Designing a minibinder against an Aha1-like protein

A phenylalanine on a β-strand, with another phenylalanine and a tyrosine close by, marks the binding site on the Activator of Hsp90 ATPase homolog 1-like protein of Cruoricaptor ignavus. The binder is a helical protein of 83 residues. All structures and changes in binding described here are computed, and none has been checked by experiment.

Target: MEPIVLNIRILKPVEKVWDLYTKPEHITKWNVQSGEWSCPKVDVDFREGGHFRFTMLLKKFKFSYDIAGTYSRIDMHRHITMAMEDGREVNVDFQPLDAATTDITYSFMPRKGLSWRTQRENWYNILDNFHKYAERQK

Starting binder: MSKLSEKEKKKVKKKARKKVRKLFRKQMPDAIKAEVTDENLDSFVDNSFDQIVKKSPGLDPDEVLDEILKNLKELFKLLLKAI

Folding the sequences together gives this model.
């Protein structure tokens, strides 16, 4: 099974992109797949071995669930591995192309039993939301 | 105002929680079952109940249960998109 790999290019310095991706006050604003959802609570201990917990809320039904795991690897301004409680590992690479431009590569193995295309589209929508959020920041 | 007694409300919620948990565990993929707890599902039932009786206060217990199950079908569709 092929991994899902997603790339975006953000016209911001890598230090800024890193902060926007990792800080709770930002994560609550971009970490949604569509307008039906929100991410009202983000608990993060941002260090290797630290835990994260993102609460996802489907607004229509006030239905919530948590996405949780551990930061298994943190290479400052370069790489994050998130080891999800469900057994998946999500890898996020930050590559500074120049002083004002950062490429992000987001990769993980798709879950069994769900369409590869649907999983890719969902995660692309979240990453695209981050892209738009990041470009709006000063 | 809802026409349901407090006893009827408790009974409908209890029945709905059992049925929602069973249907969720039977019908949803393992990927989604791994992320959603029974407590998340119970909260869905309680919140859905409150929304339904506020919107349609004249429904009887079976009608409220039917509406909760309709909401559950829509929840399934949205969860399958969200993984």

The central phenylalanine is target F63, and its aromatic neighbours are F61 and Y65. Binder helices 3 and 4 lie against this patch, helix 2 reaches target R111 and L114 on a loop, and the end of helix 4 meets target W37 and N122. Each design is built on the best design so far and compared with it. Substitutions always refer to the binder.

Design 1. A31F/E74L changes both flanks of the interface. A31 in helix 2 rests on target R111 and L114, with a backbone hydrogen bond to R111, while E74 in helix 4 contacts target F61 and forms a salt bridge with K60. Predicted binding is reduced. The new side chains touch the same partners, but both polar links disappear, and the added hydrophobic surface probably cannot make up for them.

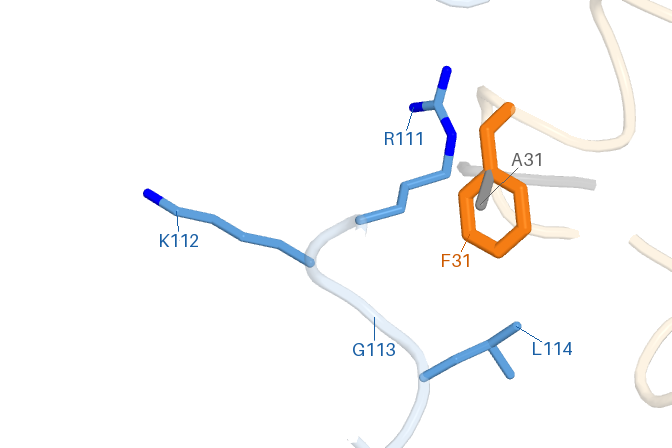
A31F beside target R111 and L114, with the old side chain in gray, the new one in orange and target residues in blue. Dashes in these pictures mark polar contacts in a single prediction; the discussion ignores those that don't recur across predictions.

Design 2. In F44L/K81Y, the helix 3 phenylalanine lies against target F61 and F63, and the helix 4 lysine only grazes target N122. The pair is predicted to destabilize the complex greatly. L44 keeps both partners and Y81 reaches target L114 and T118, but binder A31 loses its hold on the loop. Leucine may cover the aromatic patch less well, or tyrosine may displace helix 2.

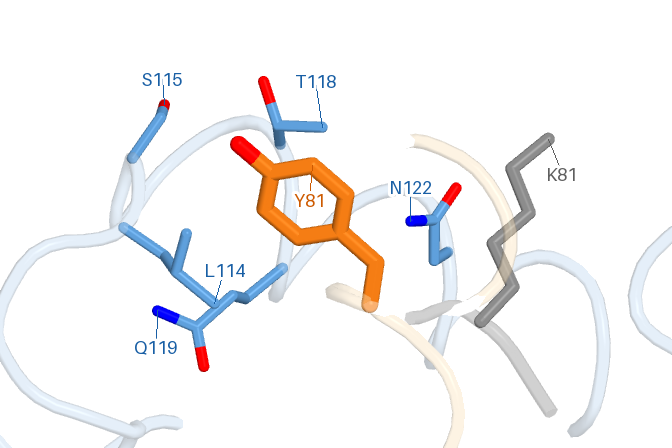
K81Y near target L114, T118 and N122, with the old binder laid onto the new pose.

Design 3. Next comes N40K/L78V/L79R/L80M. N40 in helix 3 touches target F63 and Y65 and hydrogen-bonds to the S64 backbone. In helix 4, L78 contacts target L58, L79 contacts W37 and F63, and L80 skims T118. Predicted binding falls. R79 forms a salt bridge with target E121 and M80 reaches W37 and Y65, but positions 40 and 79 both leave F63. Uncovering that ring plausibly outweighs the gains.

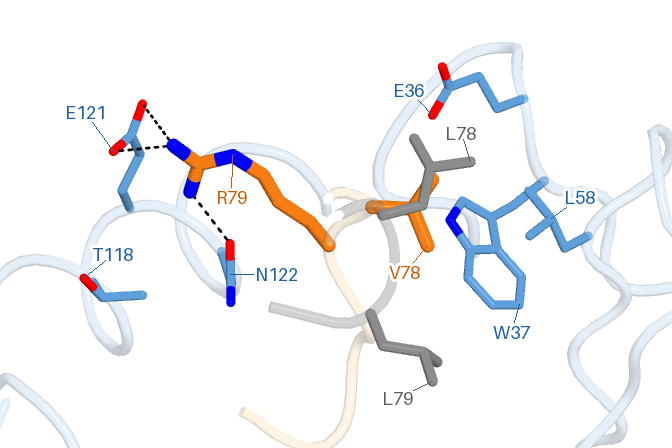
L79R and L78V near target W37, L58 and E121, with the old binder laid onto the new pose.

Design 4. N40D/L75I/K81R/I83L alters N40 again, along with L75, which sits on target F63 from helix 4, and K81 and I83, which lightly brush the target near the binder's C terminus. The set is predicted to destabilize the complex. I75 adds target L58 and F61, but D40 keeps only Y65, and binder Q51 and E74 lose their polar links to target K60. Aspartate has no side-chain hydrogen-bond donor, which may explain the lost bond to target S64.

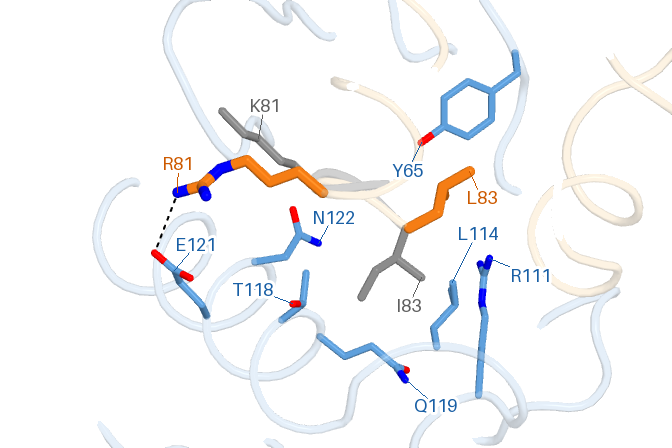
I83L and K81R among target Y65, L114, T118 and N122.

Design 5. E35Q/Q51I replaces two polar residues. E35 in helix 2 touches target Y65 and pairs with R111, but lies near the like charge of D86. Q51 in helix 3 hydrogen-bonds to the target K60 backbone. Predicted binding is essentially unchanged. Q35 stays on Y65, while I51 hardly reaches K60. Losing the salt bridge may be offset by losing the repulsion.

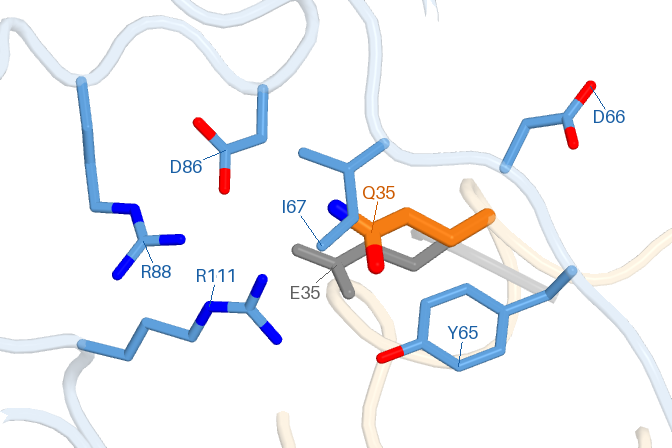
E35Q with target Y65, D86 and R111.

Design 6. I32V/A34E changes two helix 2 residues with no lasting target contact. The modelled complex is about as stable as before. V32 just reaches target R111 and E34 just reaches D86, probably too lightly to matter.

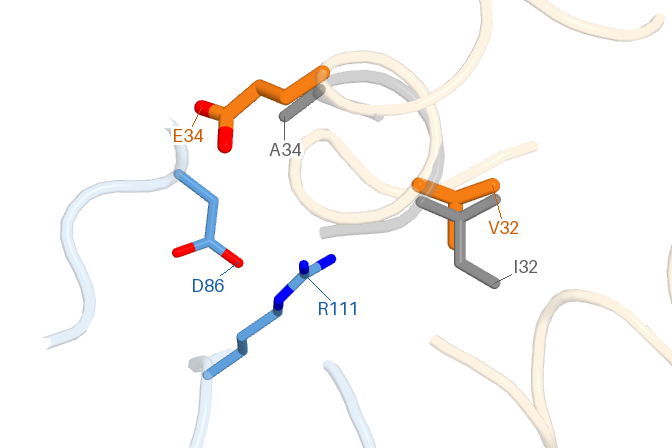
I32V and A34E near target D86 and R111.

Design 7. A34N/E35H combines the free position 34 with the glutamate between target D86 and R111. Again, predicted binding holds level. N34 makes no lasting contact, while H35 touches target Y65 and hydrogen-bonds to D86 and the D66 backbone. These bonds appear to be a fair exchange for the salt bridge.

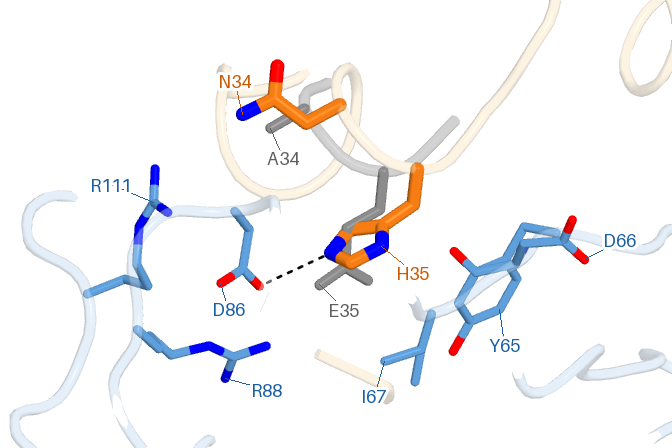
E35H and A34N near target Y65, D66, D86 and R111.

Design 8. E35Q/V36I pairs the glutamine with a change in the loop after helix 2, where V36 touches target F63. Predicted binding is improved, and this becomes the best design so far. Q35 remains on target Y65, and I36 now spans F63 and Y65. Since E35Q brought no gain in design 5, isoleucine's extra carbon is the likelier cause, although it is never tested alone.

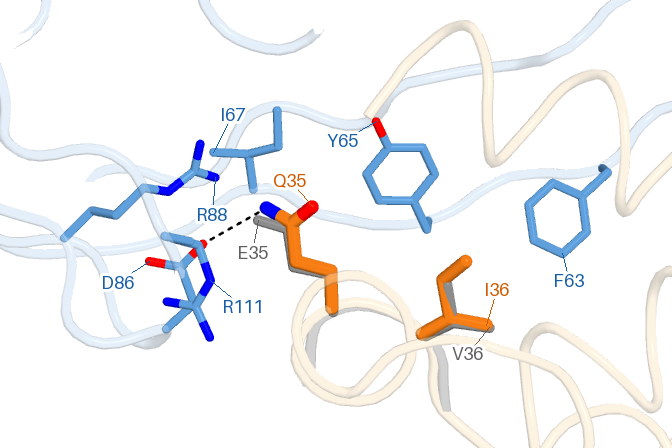
E35Q and V36I with target F63, Y65, D86 and R111.

Design 9. I36F/Q51N/N71I/K81E alters the new isoleucine, the glutamine bonded to target K60, N71 on target F61 in helix 4, and K81, which skims target T118. Predicted binding drops sharply. F36 and I71 keep their partners, N51 loses contact, and E81 hydrogen-bonds to target Q33, S34 and W37. Binder A31, N40 and L79 lose target L114, Y65 and W37 respectively, suggesting that the larger ring or the rearranged helix end disturbs the fit.

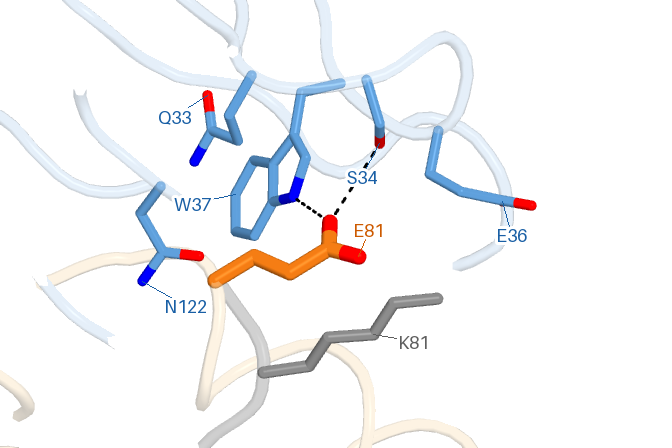
K81E beside target Q33, S34 and W37.

Design 10. A31L/Q51M enlarges the alanine on target R111 and L114 and replaces the glutamine at target K60. No clear change in binding is predicted. L31 extends to target D86, R88 and Q119, and M51 settles on F61. Those new partners of the leucine are polar, which may be why the broader contact earns nothing.

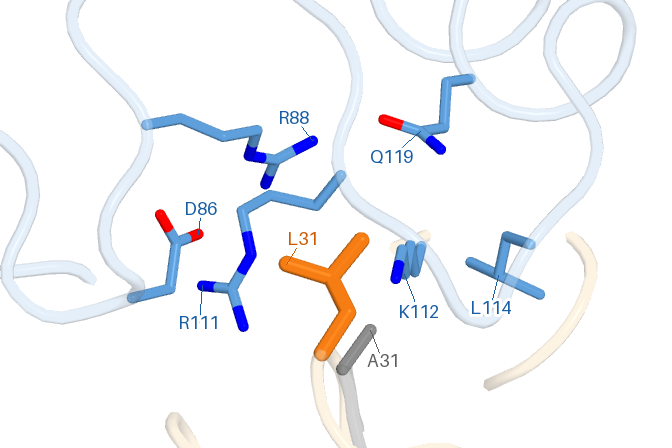
A31L among target D86, R88, R111, L114 and Q119.

Design 11. In R25K/I32V/A34Q/L78A, only L78 has a steady partner, target L58. The others lie in helices 1 and 2. The combination is predicted to stabilize the complex and is carried forward as the best design so far. K25 stays clear, while V32, Q34 and A78 only brush the target. Some helix 4 packing is actually lost, so these contacts do not explain the gain, and no single substitution can be credited.

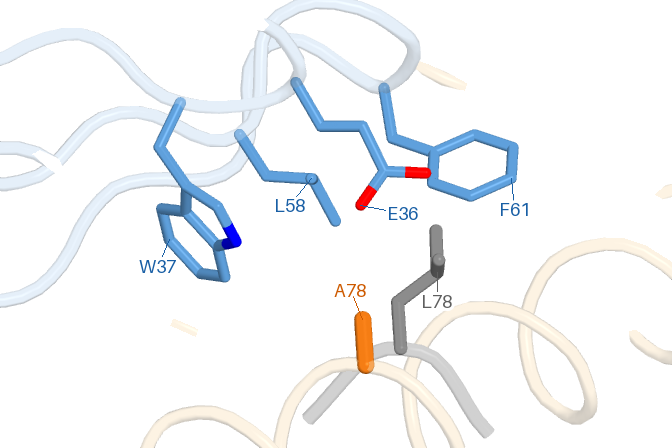
L78A near target W37, L58 and F61.

Design 12. Q35W/N40A/F44V/L75W reworks the centre. Q35 now hydrogen-bonds to target R111 and the D66 backbone, and N40, F44 and L75 all touch target F63. A large loss of binding is predicted. Both tryptophans find aromatic partners, but the hydrogen bonds of Q35 vanish, A40 loses contact, V44 gives up target F61 and binder A31 leaves R111. Added bulk apparently cannot replace the original fit.

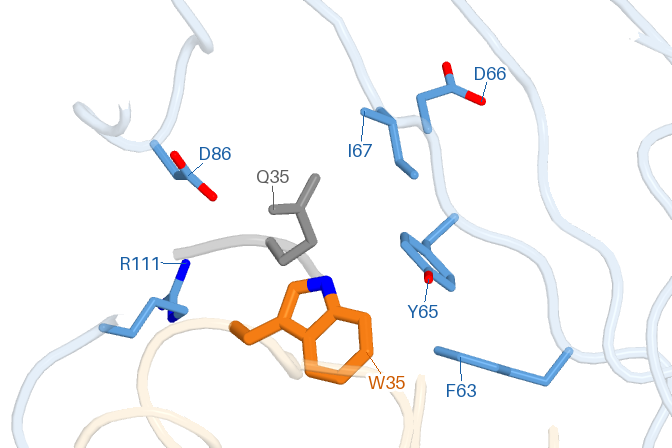
Q35W with target F63, Y65, D66 and R111.

Design 13. K10E/P61Q changes residues in helices 1 and 4 that make no steady contact. Predicted binding stays where it was. Neither replacement engages the target, which likely explains why even a charge reversal passes unnoticed.

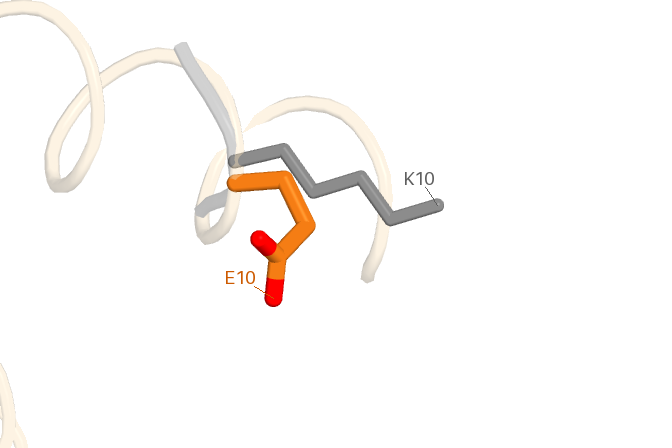
K10E, with no target residue close enough to draw.

Design 14. A16G/Q51I/N71D/F76Q includes two residues off the interface, A16 in helix 1 and F76 in helix 4, plus Q51 at target K60 and N71 at target F61. The predicted stability of the complex is much the same. I51 and D71 both touch F61, while G16 and Q76 stay clear. As in designs 5 and 10, the hydrogen bond from position 51 seems dispensable.

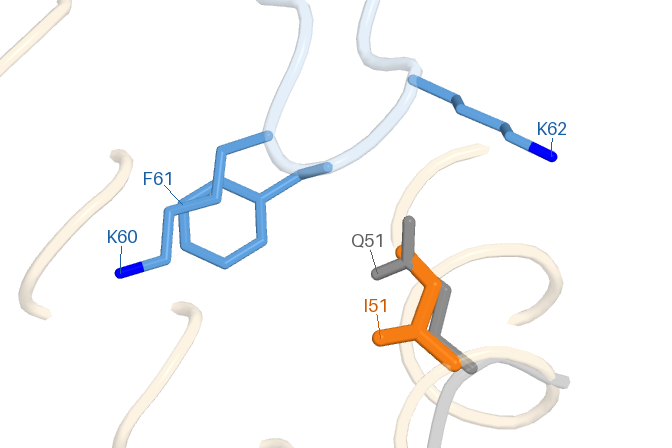
Q51I beside target K60, F61 and K62.

Design 15. Consider I36L/L80R/A82L/I83W. I36 spans target F63 and Y65. At the C terminus, L80 skims target L114 and T118, A82 touches W37 and bonds through its backbone to N122, and I83 rests on Y65. Predicted binding is reduced. L36 keeps its partners, but the binder shifts: R80 takes over the N122 bond, L82 adds target M56 and Y65, and W83 lies on target R111 and L114, which binder A31 loses. The enlarged tail probably competes with helix 2.

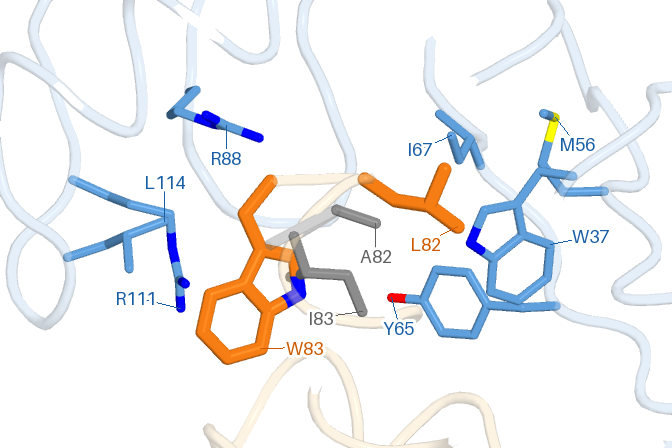
I83W and A82L among target W37, M56, Y65, R111 and L114.

Design 16. N40Y/A82Q enlarges the asparagine bonded to target S64 and the alanine at target W37 and N122. These substitutions are predicted to destabilize the complex severely. Y40 bonds to the target F61 backbone instead, and Q82 reaches Y65 as the N122 bond passes to binder K81. Binder I36 loses target Y65, and A31 loses L114 and its bond to R111. Crowding is a plausible cause.

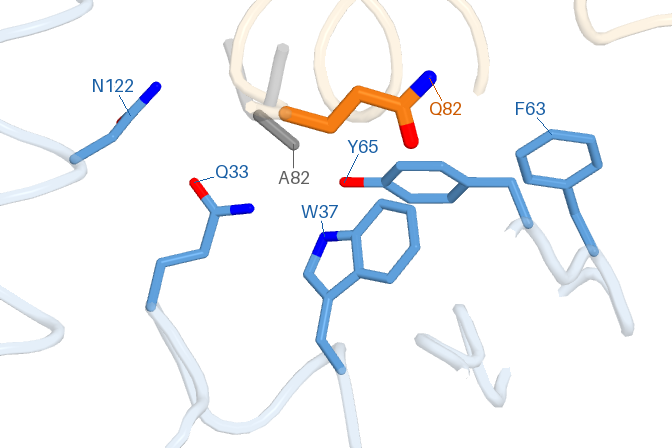
A82Q near target W37, Y65 and N122.

Design 17. K10E/D30K reverses charges in helices 1 and 2, at positions with no steady target partner. The prediction shows no real difference in binding. Both new side chains remain off the interface, presumably too distant for their charges to count.

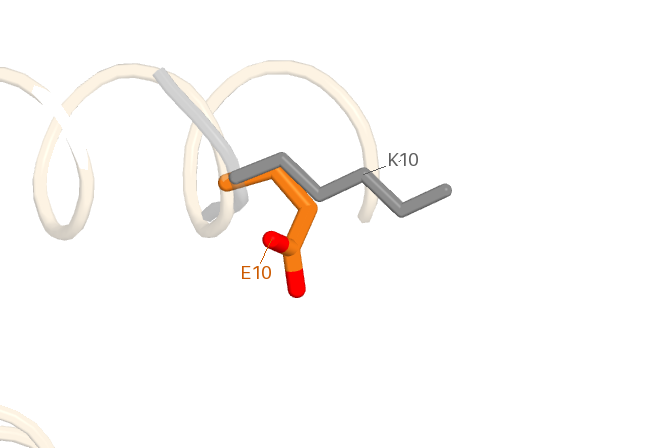
K10E, with no target residue near enough to show.

Design 18. D50E/V53T makes conservative changes to two helix 3 residues that lack lasting contacts. Predicted binding is effectively unchanged. Neither engages the target, and a new hydrogen bond from binder Q34 to target R111 brings no evident benefit.

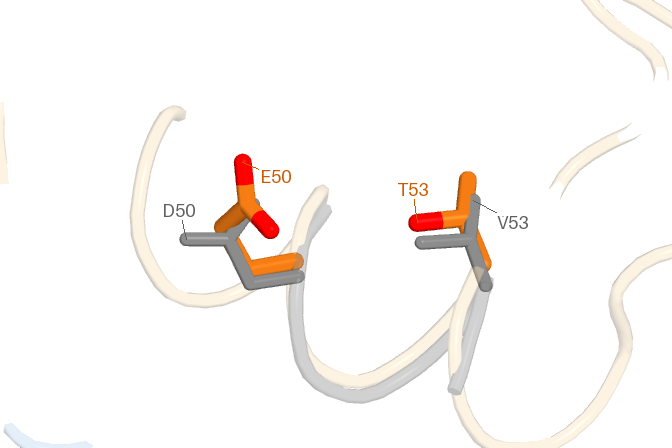
D50E and V53T, with no target residue within drawing range.

The best design overall is design 11, which differs from the start by R25K/I32V/A34Q/E35Q/V36I/L78A. It is predicted to bind far better than the starting binder, and its interface is modelled with confidence.

Final binder: MSKLSEKEKKKVKKKARKKVRKLFKKQMPDAVKQQITDENLDSFVDNSFDQIVKKSPGLDPDEVLDEILKNLKELFKALLKAI

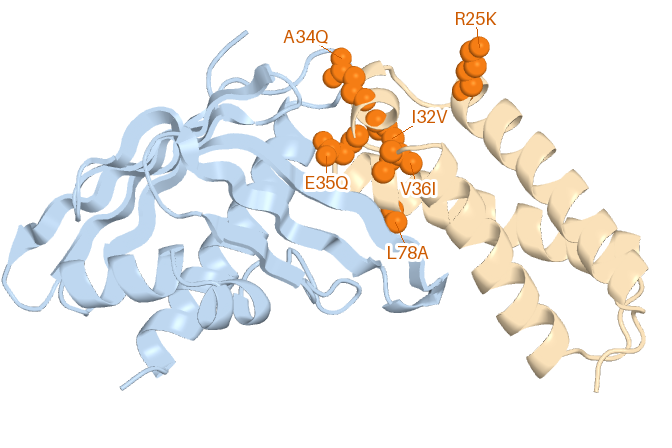
The final complex, with the target in pale blue, the binder in pale orange and side chains that differ from the start as orange spheres.

The predictions favor a binder that covers target F61, F63 and Y65 with well-fitted hydrophobic side chains: isoleucine at 36, phenylalanine at 44, and leucine at 75 and 79. They also favor asparagine at 40, which combines packing with a bond to the target S64 backbone. Every design that replaces N40 or F44 has reduced predicted binding, although each carries other substitutions too.

Around this core, the predictions favor keeping binder E74 paired with target K60, A31 or a leucine against target R111 and L114, and a small A82 at target W37 and N122. Binder N47 bonds to the target K62 backbone but is never varied. Position 35 accommodates glutamine, glutamate or histidine, position 51 tolerates isoleucine or methionine, and alanine suffices at 78. The main things to avoid appear to be smaller side chains at 44, a charge at 40 or 79, and added bulk at the C terminus that draws helix 2 away from the target loop.